A protein surface that mixes hydrocarbon with charge poses a double problem: a binder must shield the nonpolar side chains from water while compensating the polar groups it covers along with them. The site considered here, on a DUF2293 domain-containing protein from Hyphomicrobiales, was such a surface, formed from helices and adjoining loops. Variants of an 83-residue minibinder were ranked against it, each candidate carrying a single swap relative to the parent, meaning the best design up to that point. All structures and outcomes described here were computed, and none was measured.

Target sequence: MPGGRRLVARTGRQKALREALRLLVPAAPLADVETLYDEASRPHMRDLPVEAAAWLAALAHIRHQYTDYDALRDDGYDRESALHFIADDINEVLTRWRATRLLDPEALTEEDVFPSDTSPERRRKAKSSNRERDD

Starting binder sequence: SDEDDENDPNLTPVDDAWNRRQRSLYAKLTALFSILQSAEATSKVAGGADRATALATIVAAEMEMMWLYEELEDAVAEYERSQ

The two are predicted to dock like this:
Amino acid sequence: MPGGRRLVARTGRQKALREALRLLVPAAPLADVETLYDEASRPHMRDLPVEAAAWLAALAHIRHQYTDYDALRDDGYDRESALHFIADDINEVLTRWRATRLLDPEALTEEDVFPSDTSPERRRKAKSSNRERDD
Amino acid sequence: SDEDDENDPNLTPVDDAWNRRQRSLYAKLTALFSILQSAEATSKVAGGADRATALATIVAAEMEMMWLYEELEDAVAEYERSQ
């Protein structure tokens, strides 16, 4: 109801984006949420659905601020290789933020697991994590 | 084009190329995000081969989205240098 109060339509996307971020990363620190909001609000992001913009901003922010991505690129790894190396680190941050979406790492080699009982007796979780992240 | 939306007389060929490139990248990103959401929903309820296919789709969509997003970042930087 637009009545006499001018609820300006130009803020509708801003509100939707805030809600998308609250749903996506409900436990992210406020400073990180503001950074995600600023990134996802940039003019070039306006043509994306707010959920996509929030997700892409989260991945980029985490990649640059919470992983070794930039250092790997400086060491000469190409973009694809660097992303491959840090995918688990991204998921660690997303899990800490209680994200409702995760980036699936390269651990989808279950061709011989799809038998009937799907029992994971195989080493599909054999990723021994060497990263000691302080909590 | 045919609309007055390009009534900015200061638009350059670089501005037009930028608009076309970003529209293409956004269309691909939007389609991939839809595929990702659908595959994730399937992976939570499906079993066996259907789940395996959904998981493979998730991985492929996420990697492609990350590649396209970095391409978008590069295009933004290139456009800003051309200004």

## Candidate 1: position 37

Tyrosine was put in place of Gln37, a residue of the binder's first helix that only grazed target Arg101. The swap was predicted to make the binder looser than the parent. The tyrosine found no lasting partner, and binder Trp18 and Phe33 lost their packing against target His44 and Arg101, respectively, which may explain the decline.

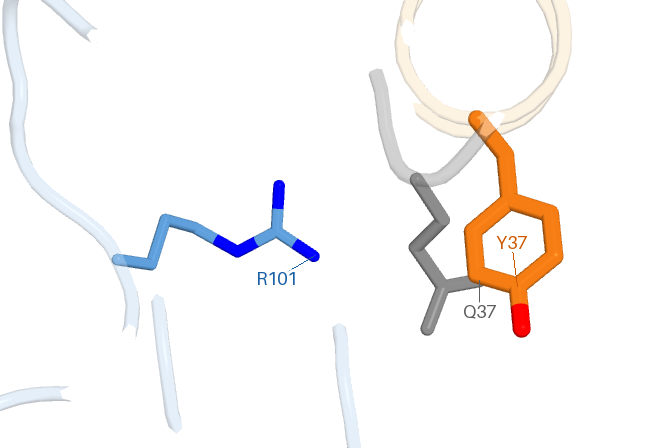
Tyrosine in place of Gln37 near target Arg101, with the old side chain gray, the new one orange and target residues blue. Here and below, any dashes link polar atoms that lie close in one sampled model; the description keeps to bonds found in a majority of the models.

## Candidate 2: position 26

Arginine stood in place of Tyr26, which had hydrogen-bonded to the backbone of target His44 and rested against His44, Asp47 and Leu48. The modelled complex was far tighter, and this candidate became the parent. Arginine kept the backbone bond and most of the packing while adding a salt bridge to target Asp47, the likely source of the gain.

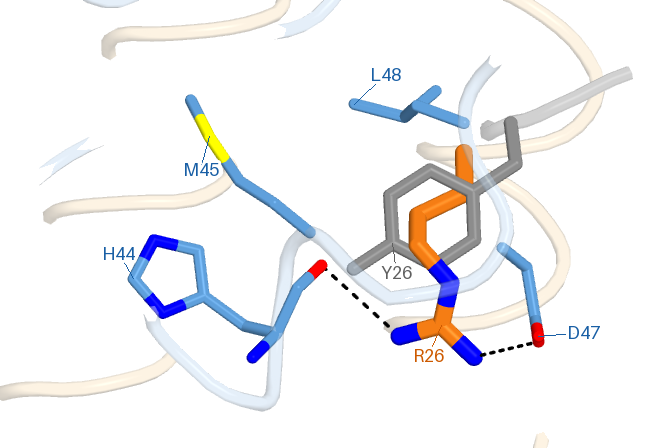
Arginine in place of Tyr26, with target His44, Met45, Asp47 and Leu48.

## Candidate 3: position 33

Lysine in place of Phe33 removed a ring that lay against target Glu51 and Ala52. In the prediction, this seemed highly unfavorable to binding. The binder shifted, and the lysine took over the salt bridge to target Asp47 from binder Arg26. A charge at this position apparently pulled the helix out of register.

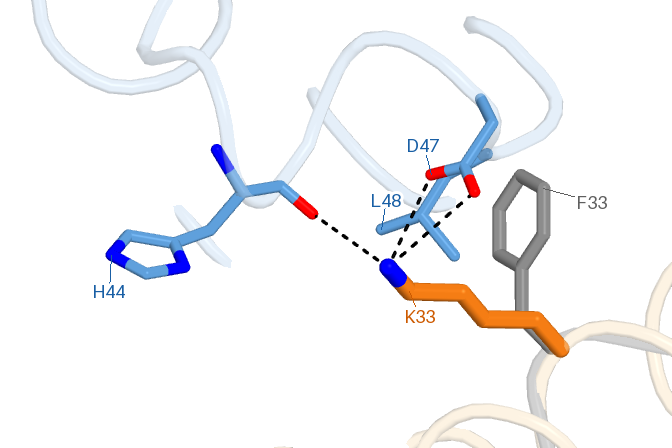
Lysine in place of Phe33, with target His44, Asp47 and Leu48, and the parent overlaid on the new pose.

## Candidate 4: position 70

Phenylalanine was tried in place of Glu70, which reached from the second helix to form salt bridges with target Arg73 and Arg79 and a hydrogen bond with target Tyr69. Owing to this swap, the predicted complex weakened greatly. The ring leaned on target Arg63, evidently a poor substitute for the carboxylate's polar network.

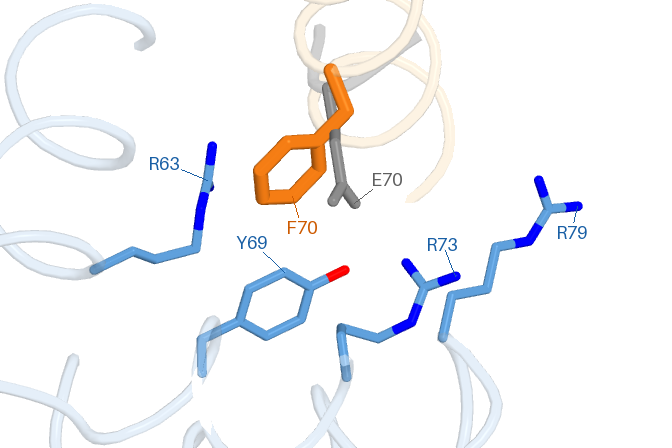
Phenylalanine in place of Glu70, with target Arg63, Tyr69, Arg73 and Arg79.

## Candidate 5: position 72

Methionine went in place of Leu72, a second-helix residue touching target His44. The computed interaction gained strength, and the swap was carried forward. Methionine met the same histidine, while binder Arg26 gained packing against target Arg46 and a hydrogen bond to its backbone. The unbranched, flexible side chain may have let this region settle more closely.

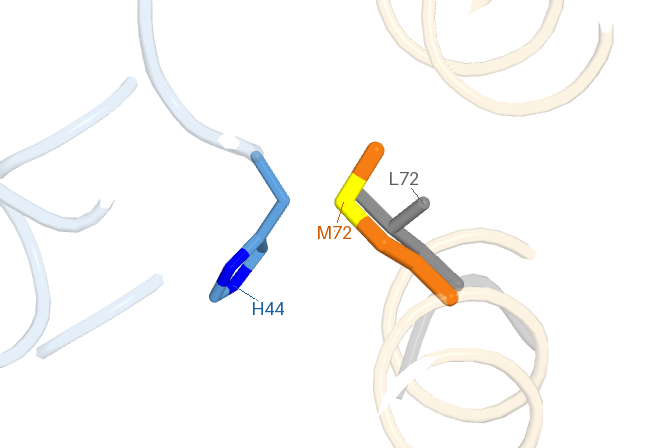
Methionine in place of Leu72, with target His44.

## Candidate 6: position 70

Lysine in place of Glu70 reversed the charge facing target Tyr69, Arg73 and Arg79. This was expected to make a far looser binder than the parent. Lysine merely brushed target Arg63, and binder Met66, Trp67 and Glu73 also lost contacts. As with phenylalanine, losing the carboxylate was the probable cause, perhaps compounded here by repulsion from the arginines.

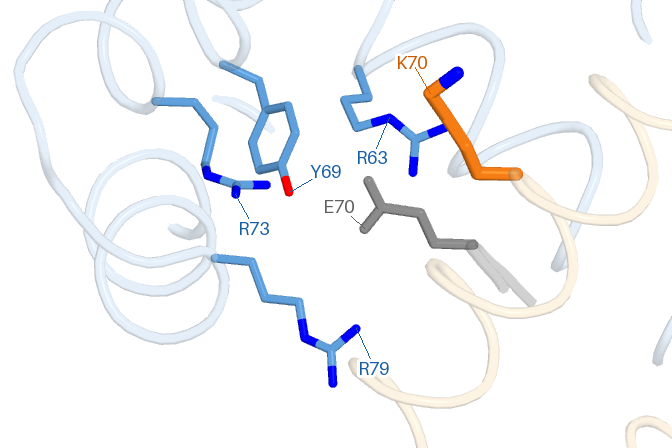
Lysine in place of Glu70, with target Arg63, Tyr69, Arg73 and Arg79.

## Candidate 7: position 29

Lysine was placed in the first helix in place of Leu29, which had nestled against target Leu56. The predicted complex was much looser than the parent's. The binder docked differently, with the lysine hydrogen-bonded to the backbone of target His44, suggesting that burying a charge against leucine was too costly.

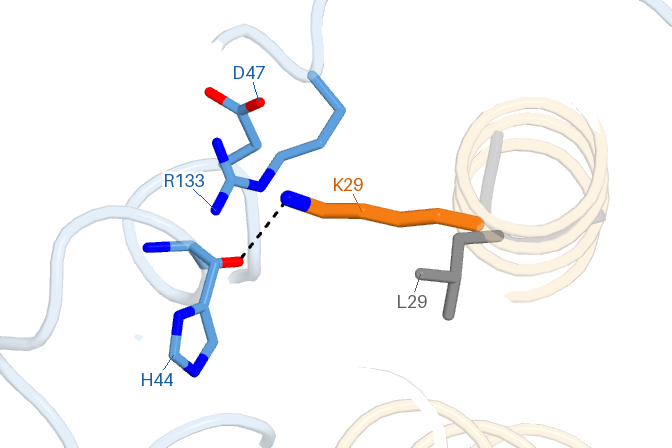
Lysine in place of Leu29, with target His44, Asp47 and Arg133, and the parent overlaid on the new pose.

## Candidate 8: position 26

Tyrosine returned in place of Arg26, which by then engaged target Arg46, Asp47 and Leu48. The reversal appeared strongly unfavorable to modelled binding. Tyrosine resumed its former contacts with target His44, Asp47 and Leu48 but could form no salt bridge, supporting the inference that the positive charge mattered.

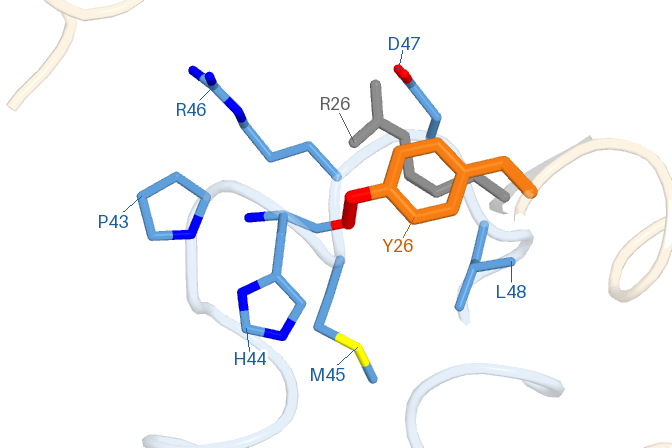
Tyrosine in place of Arg26, with target residues Pro43 through Leu48.

## Candidate 9: position 30

Asparagine stood in place of Thr30, which sat against target Pro49. With this swap, the computed complex weakened. Asparagine touched the same proline, so the contacts did not explain the result, although a polar amide may suit that hydrocarbon ring less well than threonine's methyl group.

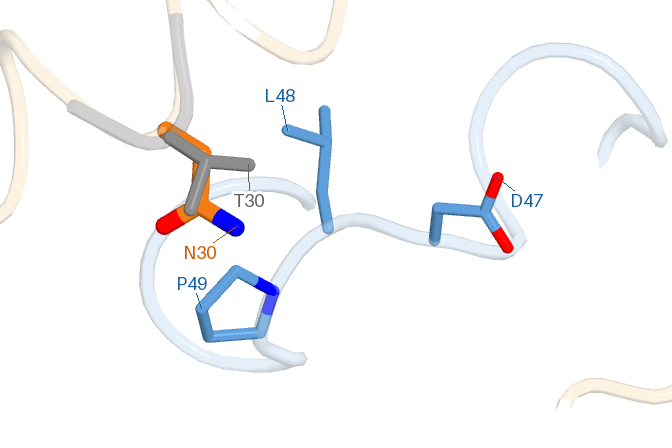
Asparagine in place of Thr30, with target Asp47, Leu48 and Pro49.

## Candidate 10: position 73

Aspartate in place of Glu73 shortened a side chain that made a salt bridge with target Arg63 and a hydrogen bond with target His64. The predicted interaction lost strength against the parent. Aspartate paired with target Arg42 instead, while binder Arg26 parted from target Arg46, and binder Met66 from target Arg63. The redirected charge may have disturbed the surrounding fit.

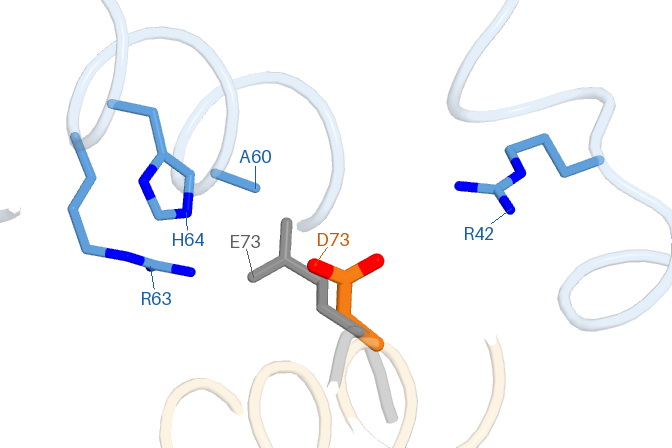
Aspartate in place of Glu73, with target Arg42, Ala60, Arg63 and His64.

## Candidate 11: position 33

Isoleucine was tried in place of Phe33, the ring beside target Glu51 and Ala52. By prediction, it made the binder far looser. Isoleucine settled against target Leu48, and despite some new contacts elsewhere, binder Thr30 left target Pro49. Since lysine had also fared badly, the position probably required the ring's size and flat shape as well as its hydrophobicity.

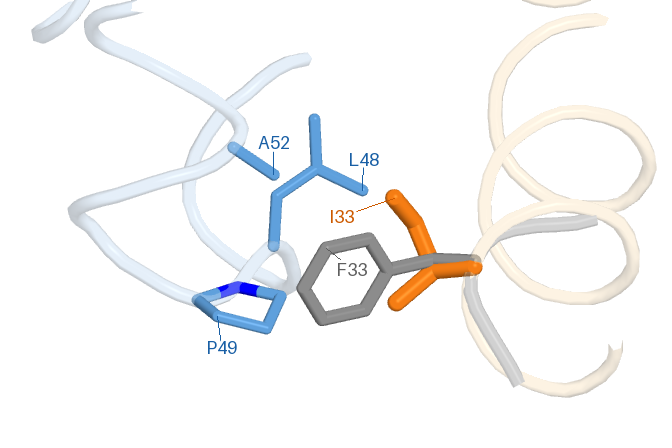
Isoleucine in place of Phe33, with target Leu48, Pro49 and Ala52, and the parent overlaid on the new pose.

## Candidate 12: position 22

Histidine went in place of Gln22, which scarcely reached target His44. The modelled complex was looser than the parent's. The new ring met target His44 and hydrogen-bonded to its backbone, but binder Arg26 and Met66 lost hold of target Arg46 and Arg63, respectively. The local gain seemingly cost more elsewhere.

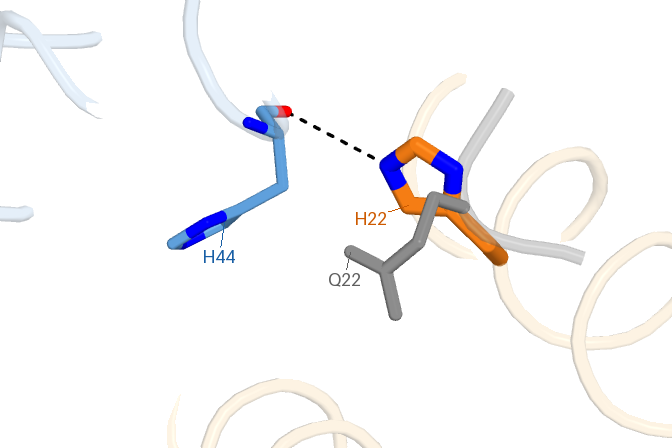
Histidine in place of Gln22, with target His44.

## Candidate 13: position 62

Asparagine in place of Glu62 altered a second-helix residue resting on target Leu103. The swap seemed favorable to predicted binding and was kept in the new parent. Asparagine packed against target Trp55 and Leu103 and hydrogen-bonded to that tryptophan and to the backbone of target Leu102 and Leu103. A neutral amide, able both to donate and to accept hydrogen bonds, plausibly suited these uncharged partners better than a carboxylate.

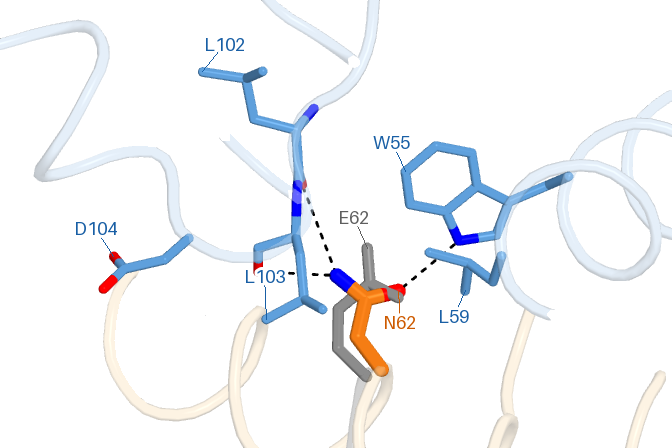
Asparagine in place of Glu62, with target Trp55, Leu59, Leu102, Leu103 and Asp104.

## Candidate 14: position 4

Glutamate stood in place of Asp4, a loop residue in marginal contact with target Arg46. After this swap the computed complex held as before, and the parent was retained. Glutamate made no persistent contact, consistent with a peripheral position.

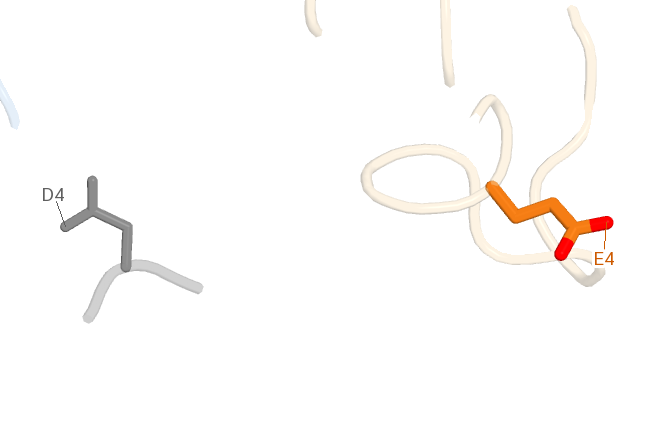
Glutamate in place of Asp4, with the parent overlaid and no target residue near enough to draw.

## Candidate 15: position 73

Leucine was put in place of Glu73, which paired with target Arg63 but also lay near the like charge of target Glu39. The modelled interaction kept about the strength of the parent, which was not replaced. Leucine lay against target His44, and this packing, with relief of the repulsion, may have offset the lost salt bridge.

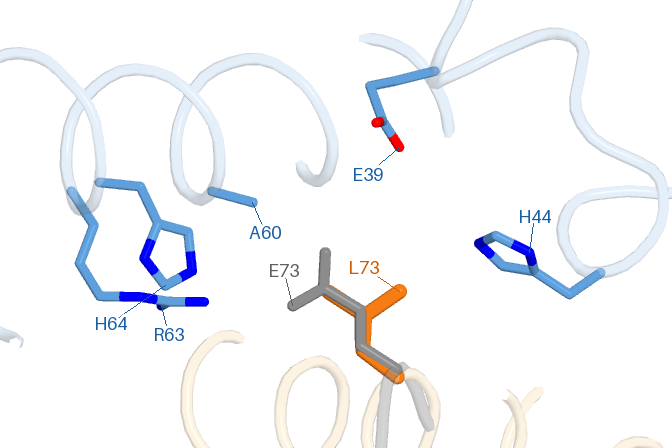
Leucine in place of Glu73, with target Glu39, His44, Ala60, Arg63 and His64.

## Candidate 16: position 6

Proline went in place of Glu6, a loop residue without a stable target partner. It was predicted to make the binder neither tighter nor looser, and was not kept. Proline likewise had no partner, so any stiffening of the loop probably left the interface unaffected.

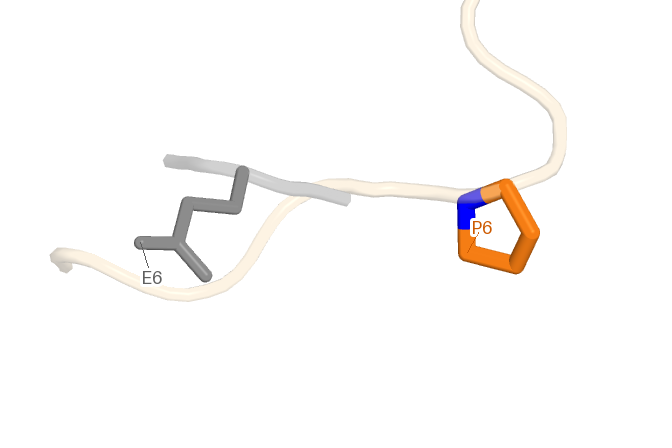
Proline in place of Glu6, with the parent overlaid and no target residue near enough to draw.

## Candidate 17: position 73

Isoleucine in place of Glu73 again removed the acid near target Glu39 and Arg63. The predicted complex was essentially no different, and the parent stayed. Isoleucine touched target His44, and binder Trp67 gained target Leu83, although binder Glu70 lost its bond to target Tyr69. As with leucine, gains and losses seemed to cancel.

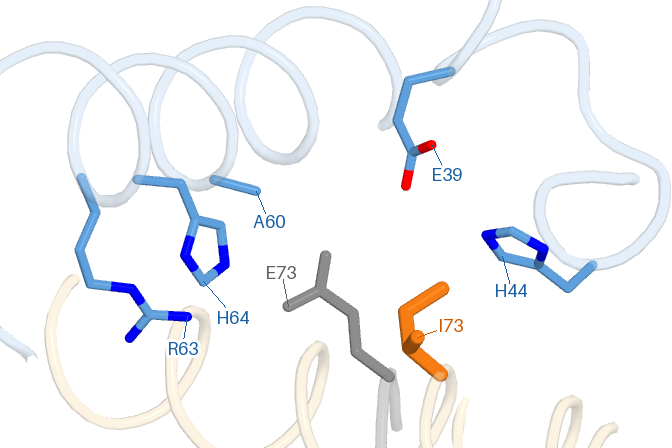
Isoleucine in place of Glu73, with target Glu39, His44, Ala60, Arg63 and His64.

## Candidate 18: position 4

Glycine in place of Asp4 deleted the side chain that skimmed target Arg46. This appeared inconsequential for computed binding and was not adopted. Glycine had no lasting contact, again suggesting that the position contributed little.

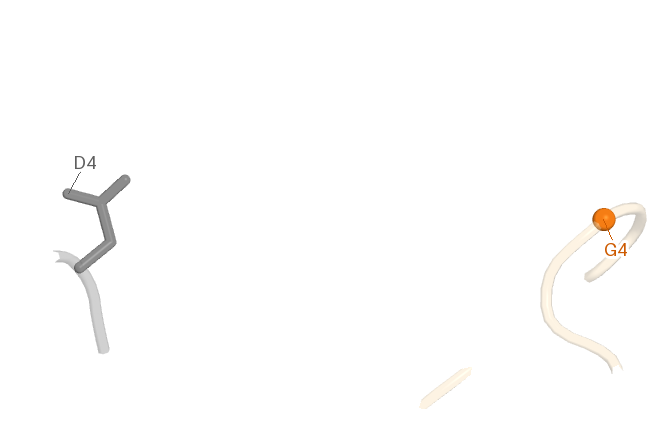
Glycine in place of Asp4, with the parent overlaid and no target residue near enough to draw.

## What the predictions favored

The best design carried arginine in place of Tyr26, asparagine in place of Glu62 and methionine in place of Leu72. Its interface was modelled with confidence, and its predicted binding was far better than that of the starting design.

Final binder sequence: SDEDDENDPNLTPVDDAWNRRQRSLRAKLTALFSILQSAEATSKVAGGADRATALATIVAANMEMMWLYEEMEDAVAEYERSQ

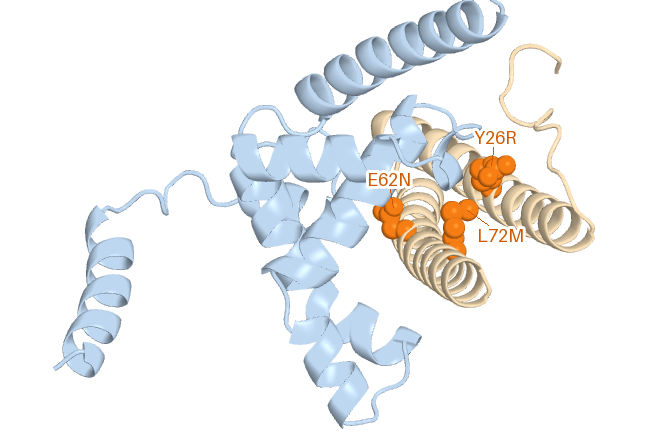
The final complex, with the target pale blue, the binder pale orange and side chains that differ from the start as orange spheres.

On the binder's first helix, the predictions favored arginine at position 26 opposite target Asp47, followed by a largely nonpolar face: leucine at 29 against target Leu56, threonine at 30 against target Pro49, and phenylalanine at 33 against target Glu51, Ala52 and Trp55. On the second helix, they favored a short neutral amide at 62 for target Trp55 and the nearby loop backbone, a carboxylate at 70 for target Arg73 and Arg79, and methionine at 72 beside target His44.

Binder position 73 accepted glutamate, leucine or isoleucine more readily than aspartate, and loop positions 4 and 6 were indifferent to the swaps tried. Histidine at 22, asparagine at 30 and tyrosine at 37 were disfavored. The changes that the predictions most strongly advised against were lysine at 29, loss of the ring at 33, and loss of the complementary charge at 26 or 70.